# Minibinder variants against a HigA family antidote protein

The target was an addiction module antidote protein of the HigA family, from Bacteroidales.

Target sequence: MSGRFLIYKGFYFSNKYCIFESLRLSLKTIMNKHQDIHIHPGEILLEDVIKPAGITIKEAAGMLKVSRLTLSKILNRRGGITPNIALRIEAVFGGKADFWLRLQRTYDLEEERRNLLLHPVHLEKFRYA

Starting minibinder: DRLARAVEIASQANDSPKGRTLLALAREWLEIVEGGTESEEIVQEAERMFVKAARRFFELLRQ

Here is the predicted structure of the unmutated complex.
């Protein structure tokens, strides 16, 4: 498939690059205005995986072979996506476990940054000689 | 074009669950692309999730 691109439109490559750069710049502007985005990966699992699949939470828990309580905690921001659960999501629904762990890491760091702003701890940088 | 429009609309309306998840996926995609250290597989997965969320969000706007 890759060898059948329409090469006679050489500027087609340039247009694709310009589209990517335009998207990046637009998103940077939007994200700069909305730096308070704080979305638990369980919300993404519910809204972008489970609901589009047209299954119930009970059915999703059965397919993942976890308890309904475990899955419900994740979907309601009361539990984290562990590596074990990320691998189960990959096996059942596809995608990459690494991506789910990335989403969880992003959330966890945002939570902890917020916590440290509310409950400051004085820390000094380590100095090398 | 349509992806940036979807994210902009979601950012202005920021109170729907699908709009919120679209923003989160767009941010994660942007961080991956800007960082430049992730594997092609992770870049593709982030893009897939972002595009899928945007298409579903557009479907809601048309109703």
């Amino acid at each position: 498939m890759s060898g059948r691109f329409l090469i006679y439109k050489g500027f087609y490559f340039s247009n694709k690059y310009c589209i990517f750069e335009s998207l990046r710049l637009s998103l940077k502007t939007i994200m700069n205005k909305h730096q308070d985005i704080h979305i638990h990966p369980g919300e993404i699992l519910l809204e972008d995986v489970i609901k589009p699949a047209g299954i119930t939470i009970k059915e999703a828990a059965g397919m993942l072979k976890v308890s309904r309580l475990t899955l419900s905690k994740i979907l309601n921001r009361r539990g984290g996506i562990t590596p074990n659960i990320a691998l189960r999501i990959e096996a059942v629904f596809g995608g990459k476990a690494d991506f789910w762990l990335r989403l969880q890491r992003t959330y966890d760091l945002e939570e902890e940054r917020r916590n440290l702003l509310l409950h400051p701890v004085h820390l000094e940088k380590f100095r090398y000689a | 074009d349509r992806l940036a429009r979807a994210v902009e609309i979601a950012s202005q309306a920021n109170d729907s669950p699908k709009g919120r998840t679209l923003l989160a996926l767009a941010r994660e995609w942007l961080e991956i692309v800007e960082g430049g250290t992730e594997s092609e597989e992770i870049v593709q997965e982030a893009e897939r999730m972002f595009v899928k969320a945007a298409r579903r969000f557009f479907e809601l706007l048309r109703q």

All structures and binding outcomes described here were predicted by computation, and none was measured.

## A4L + E8D + T21F

With A4L + E8D + T21F, predicted affinity decreased sharply, and the starting design remained the incumbent. In binder helix 2, T21 had rested against target E43, I44 and E47 and hydrogen-bonded to target D48. Phenylalanine, bulkier and without a hydroxyl, reached target I39 but lost I44 and D48, a plausible source of the penalty. In helix 1, L4 pressed closer to target L23 and S26, while D8 stayed peripheral.

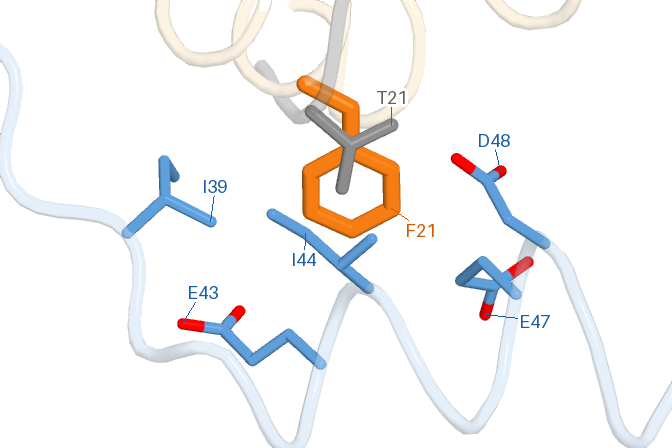
T21F with target I39, E43, I44, E47 and D48, showing the old side chain in gray, the new one in orange and target residues in blue. Only one of the repeated predictions is pictured each time, with dashes for its possible hydrogen bonds; the discussion ignores those that don't recur across predictions.

## S11Y + T21K + I32R

The variant S11Y + T21K + I32R ranked far lower and was discarded. It could not be placed reliably on the target, so its contacts were unknown. Binder S11 had touched target H34, and I32 had lain against target F99 and R102. Placing an arginine beside R102, or a long lysine in the threonine's site, may have been disruptive.

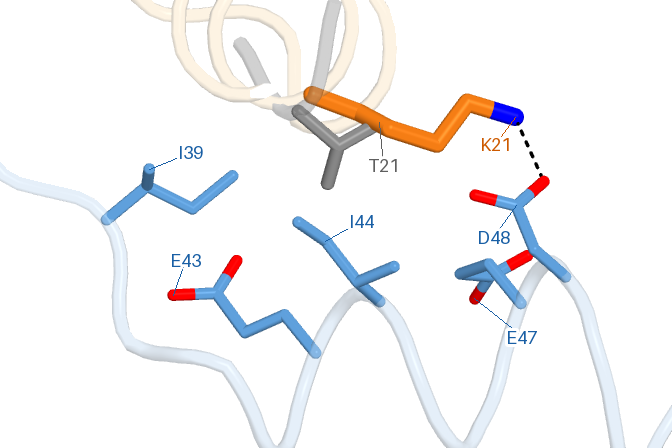
T21K with target I39, E43, I44, E47 and D48.

## E31A + V43M

The calculation favored E31A + V43M, which became the incumbent. Binder E31 had only grazed target R102 and T106, and alanine still grazed R102. Position 43 made no persistent contact with either side chain. Elsewhere, binder K18 gained a salt bridge to target E47, while binder E41 lost one to target K96. The contacts offered no clear explanation for the gain.

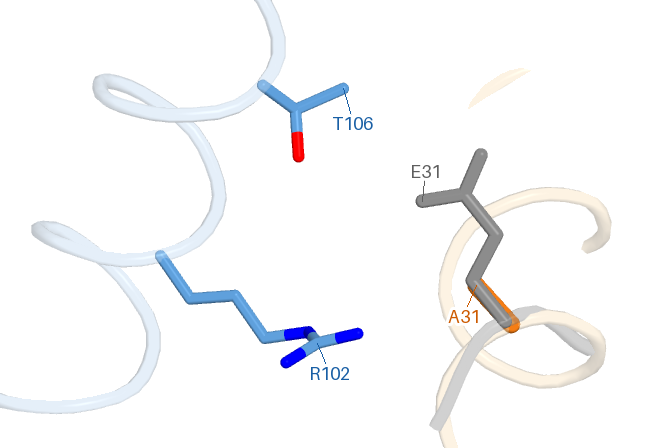
E31A beside target R102 and T106.

## W29Y + M43R

By the model, W29Y + M43R was much less likely to bind, and it was dropped. Binder W29 had covered a hydrophobic patch formed by target F20, L23 and L27. In the variant the binder shifted, and tyrosine met target F99 instead. Position 43 still lacked a stable contact, suggesting that the larger indole ring had helped to fix the binder's orientation.

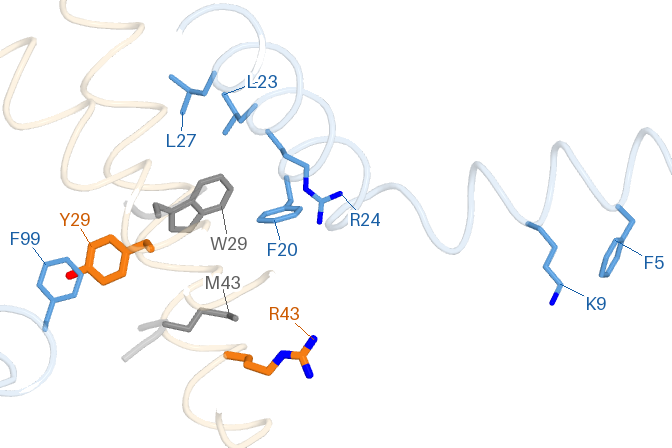
W29Y and M43R with target F5, K9, F20, L23, R24, L27 and F99.

## E40R + A53L

E40R + A53L was computed to be strongly unfavorable and was not kept. Reversing the charge at binder position 40, in helix 3, removed a salt bridge to target K9. Binder A53 had brushed target D48, whereas leucine brushed target L23, adding bulk with little packing in return. Either edit could have been responsible.

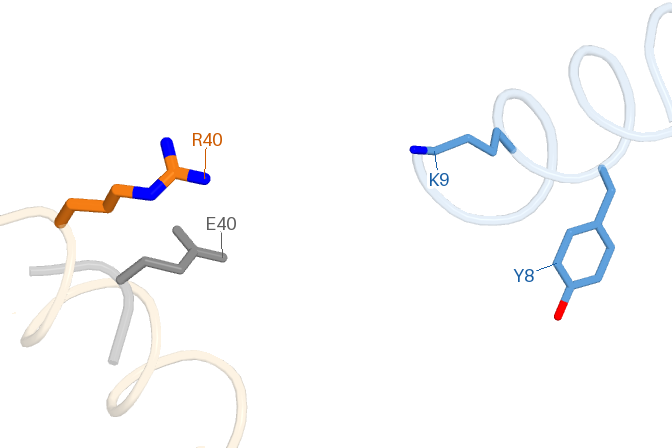
E40R near target Y8 and K9.

## K18I + R56K

Predicted affinity was essentially unchanged by K18I + R56K, so the incumbent stood. Isoleucine gave up binder K18's salt bridge to target E47 but also removed a like charge near target K51, effects that may have offset each other. Binder position 56 exchanged packing against target P52 for a hydrogen bond to the backbone of target E47.

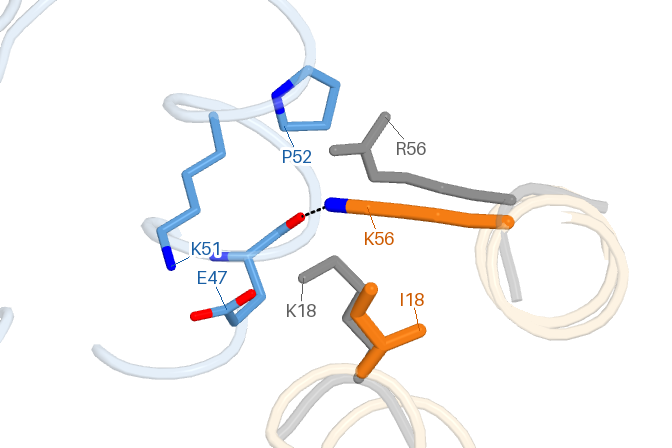
R56K and K18I with target E47, K51 and P52.

## V7L + E38R

V7L + E38R ranked lower than the incumbent and was set aside. Binder V7 had contacted target L27 and I30, and leucine retained only L27. In the binder's loop, E38 had formed a salt bridge with target R102, whereas arginine made no lasting contact, as might be expected for like charges. The two effects could not be separated.

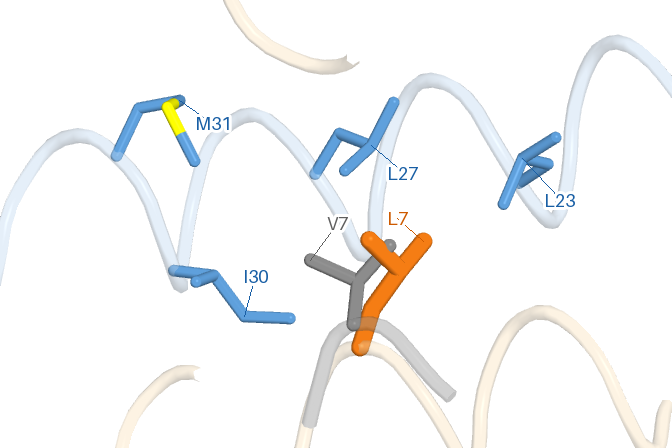
V7L with target L23, L27, I30 and M31.

## L30V + E41K + M43Y

L30V + E41K + M43Y was computed to be about neutral and was not adopted. The shorter binder V30 kept target L27 and K28 but no longer reached R24 or M31. Binder K41 still lay against target K96 despite the charge reversal, and Y43 picked up target I7. These positions appeared tolerant, although gains may have masked losses.

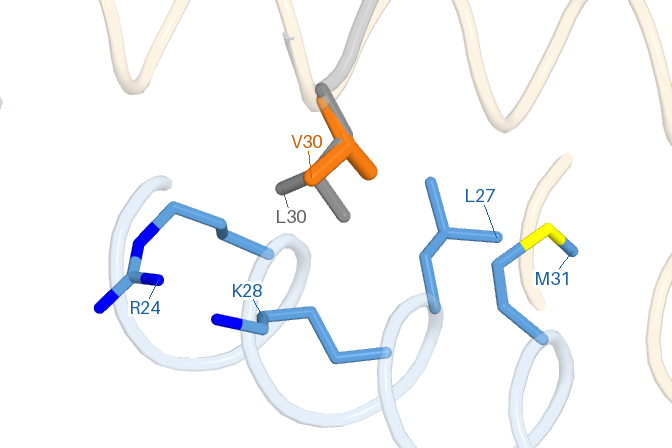
L30V with target R24, L27, K28 and M31.

## S11Y + K18E + R27K

The variant S11Y + K18E + R27K ranked about level with the incumbent, which was retained. Binder Y11 extended from target H34 to Q35 and I37, hydrogen-bonding to the Q35 backbone. Binder E18 faced target E47 with a like charge. K27 lost the salt bridge to target E110 but preserved arginine's packing against target M31 and I37 and its hydrogen bond to the I37 backbone. The tolerance of S11Y here pointed toward T21K or I32R as the earlier liability.

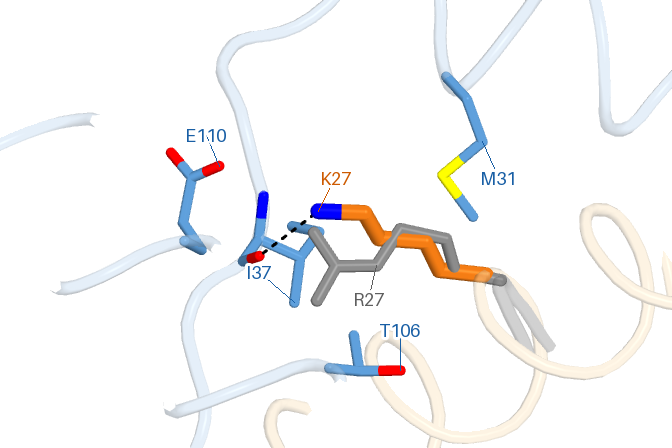
R27K with target M31, I37, T106 and E110.

## K18H + E45S

The calculation neither favored nor disfavored K18H + E45S, leaving the incumbent in place. Binder H18 replaced the salt bridge to target E47 with a hydrogen bond to target D48. Binder S45 fell short of target F99 but stayed against G95 and K96, and its small polar side chain suited a hydrogen bond to the K96 backbone.

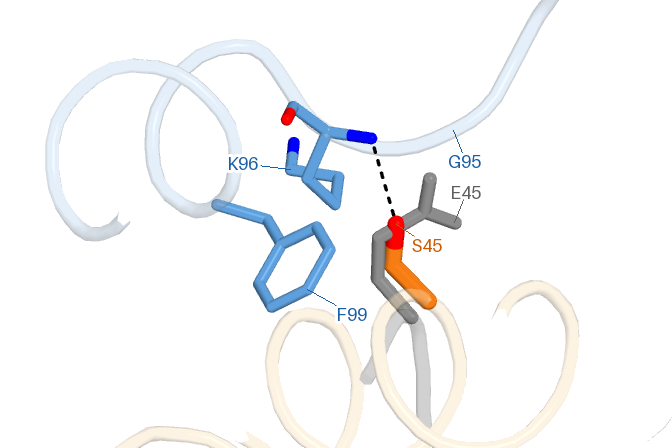
E45S with target G95, K96 and F99.

## S11G + W29K

S11G + W29K greatly decreased predicted affinity and was rejected. No dependable model of the complex emerged. Lysine would put a charge where binder W29 had covered target F20, L23 and L27, a poor match for that nonpolar surface. Glycine removed the side chain that met target H34 and may also have loosened binder helix 1.

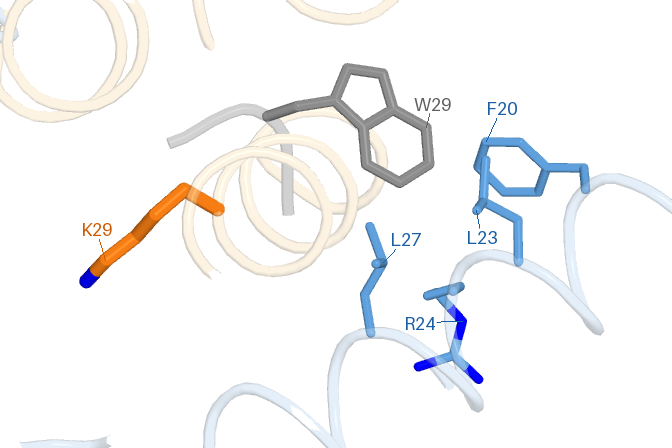
W29K, laid onto the earlier design's pose, with target F20, L23, R24 and L27.

## S39N + L60E

Predicted affinity increased with S39N + L60E, and this variant became the incumbent. Neither position contacted the target persistently before or after, so any effect was presumably indirect. Binder R56 gained packing and a backbone hydrogen bond at target D48, and binder E41 recovered its salt bridge to target K96. Binder K18 and K52 lost their polar links to target E47 and D48, respectively.

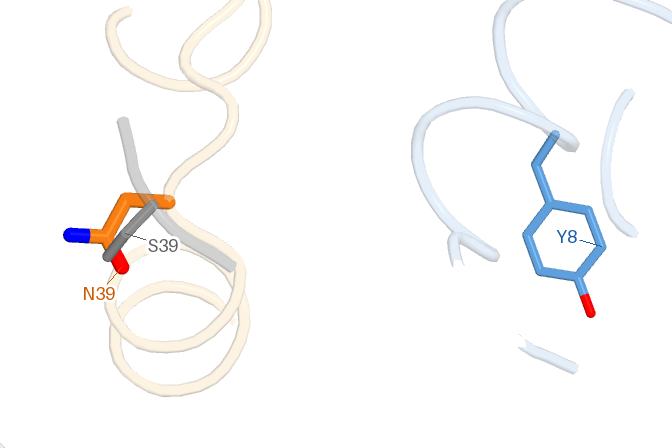
S39N with target Y8.

## V7L + A26L

V7L + A26L was disfavored by the calculation and was not carried forward. Binder L26 sat more firmly against target L27 and M31 than alanine had, while L7 again lost target I30. Binder L3 and W29 both lost target L23, suggesting that the added bulk displaced neighboring packing along this target helix.

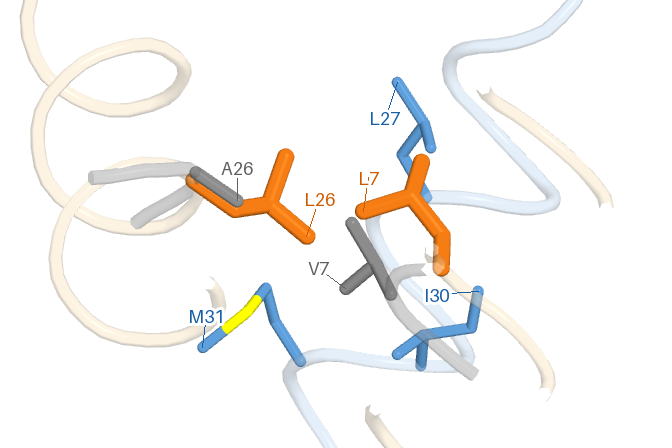
V7L and A26L with target L27, I30 and M31.

## R20I + E34I

R20I + E34I ranked far lower and was discarded. Its binding mode could not be assigned with confidence. Binder R20 had touched target I39 and paired with target E43, and binder E34 had bridged to target R24 and K28. Isoleucine could replace none of these salt bridges, which probably outweighed any relief of the like-charge approach to target R77.

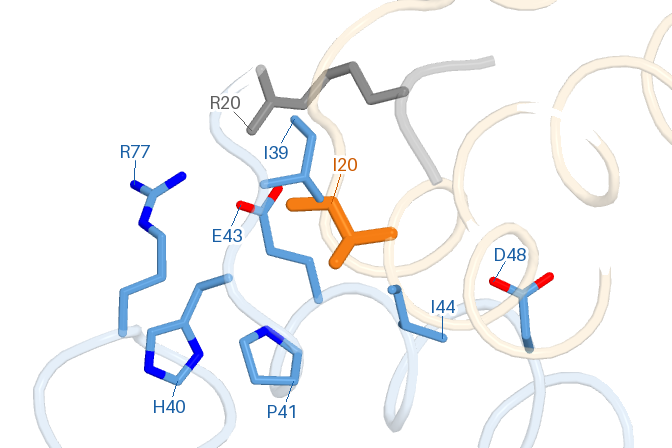
R20I, laid onto the earlier design's pose, with target I39, H40, P41, E43, I44, D48 and R77.

## M49E + R56W

The model made M49E + R56W far less likely to bind, and the incumbent stood. The variant's placement was too uncertain to read contacts from. Binder M49 had nestled against target F99 and W100, where a carboxylate would be costly to bury. Tryptophan, in turn, could not reproduce binder R56's salt bridge to target D48.

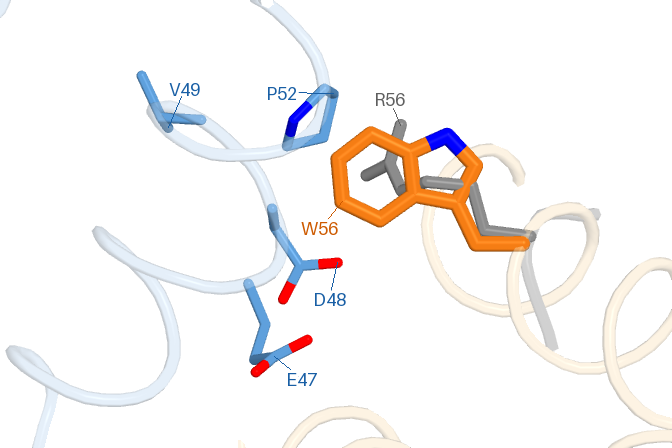
R56W, laid onto the earlier design's pose, with target E47, D48, V49 and P52.

## A26V + V33D + E45K

A26V + V33D + E45K was computed to be highly unfavorable and was dropped. Binder D33 gained a salt bridge to target R24 but gave up valine's packing against target F20 and R24. V26 pressed on target L27 and M31, and, as in the A26L variant, binder W29 lost target L23. Binder K45 lost target F99, a loss tolerated in the E45S variant, but also brought positive charge beside target K96. No single cause was isolated.

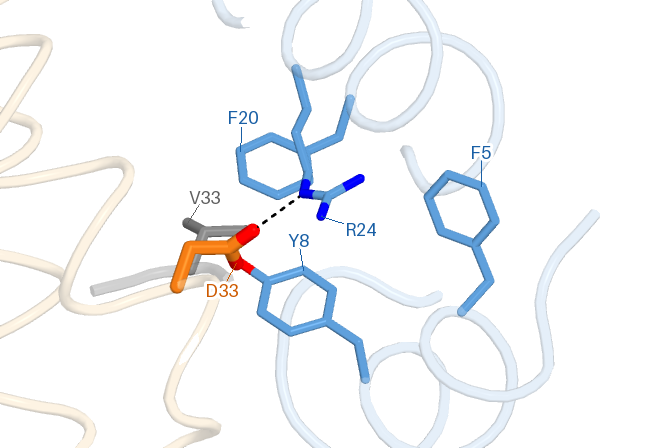
V33D with target F5, Y8, F20 and R24.

## N14D + E38D + M43V

N14D + E38D + M43V ranked higher and became the incumbent, restoring the original valine at position 43. None of these positions held a stable target contact before or after, since binder E38 had by then lost its link to target R102. Elsewhere, binder A4 gained target L23, binder S11 moved from target H34 to I30, and binder K18 paired again with target E47. How the edits produced the gain was unclear.

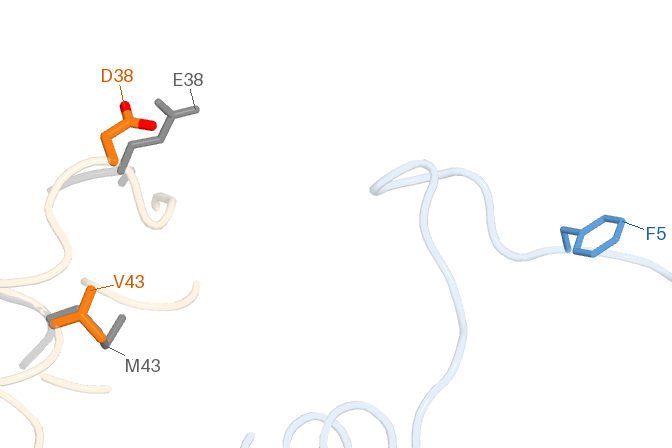
E38D and M43V with target F5.

## R27N + E28H + I42N

With R27N + E28H + I42N, predicted affinity decreased steeply, and the edits were not kept. Binder N27 touched target L27 and M31 but no longer reached I37 or E110. H28 preserved packing against target F99, R102 and L103 but lost the hydrogen bond to T106. N42 traded packing against target D98, F99 and R102 for a hydrogen bond to D98. Lost reach and lost nonpolar contact may both have contributed.

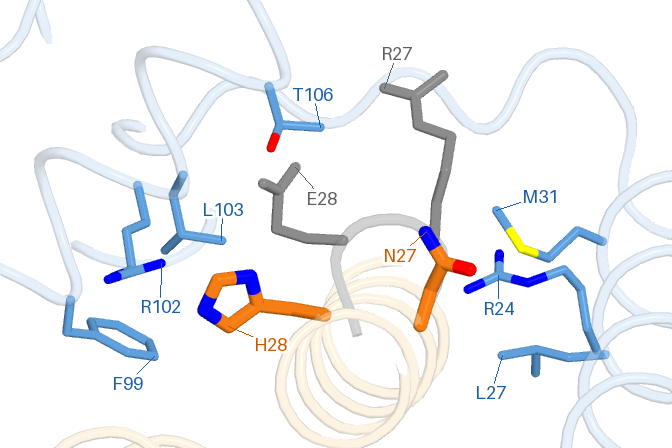
E28H and R27N with target R24, L27, M31, F99, R102, L103 and T106.

## T21G + R27L + M49I

The calculation strongly disfavored T21G + R27L + M49I, so the incumbent was retained. No reliable complex was obtained. Glycine removed the hydroxyl that had bonded to target D48 and may have weakened binder helix 2. Leucine lacked arginine's polar tip for the target's I37 backbone and E110, and branched isoleucine may have fitted target F99 and W100 less well than flexible methionine.

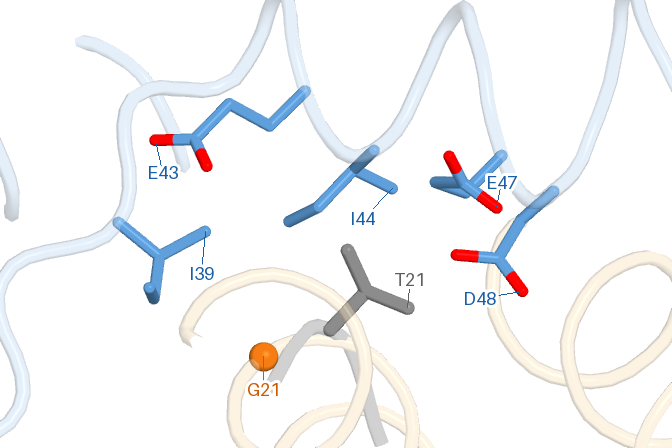
T21G, laid onto the earlier design's pose, with target I39, E43, I44, E47 and D48.

## Final design and what the predictions favored

The best design carried N14D + E31A + E38D + S39N + L60E. It ranked far higher than the start, and its interface was predicted with confidence.

Final sequence: DRLARAVEIASQADDSPKGRTLLALAREWLAIVEGGTDNEEIVQEAERMFVKAARRFFEELRQ

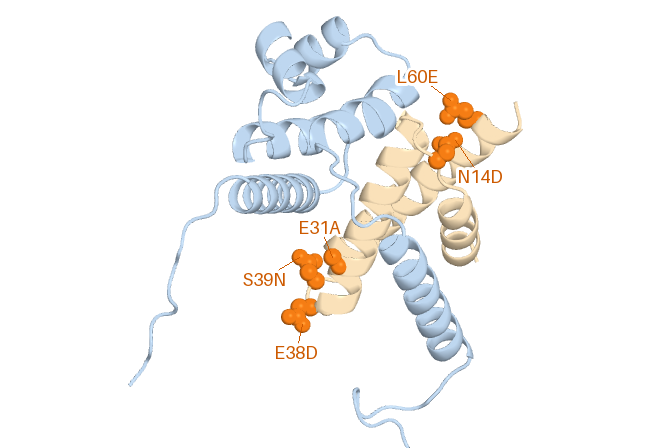
The final complex, with the target in pale blue, the binder in pale orange and side chains that differ from the start as orange spheres.

The predicted gains came from edits at or beyond the rim of the interface, with its core side chains left intact. Because every variant combined edits, preferences at single positions remained inferences.

Binder helix 2 carried most of the modelled interface. The predictions favored a large aromatic, W29, and a nonpolar V33 against the target's F20 and L27 patch, with compact V7 and A26 nearby. They favored a small hydroxyl side chain, T21, at target D48, and a long basic residue at position 27, arginine or lysine, to reach the target's I37 backbone. Around these, the preferred designs kept binder R20 opposite target E43, binder E34 opposite target R24 and K28, and binder E28 bonded to target T106. In helix 3, they kept hydrophobic I42 and M49 around target F99, and a basic residue at position 56 near target E47 and D48.

Binder positions 11, 18, 30, 41, 43 and 45 accepted some substitutions with little computed cost. The predictions disfavored variants that put charge on the hydrophobic anchors, removed the salt bridges at binder positions 20 and 34 together, placed arginine at 38 or 40, enlarged 7 or 26, or replaced T21 with a bulky residue or glycine.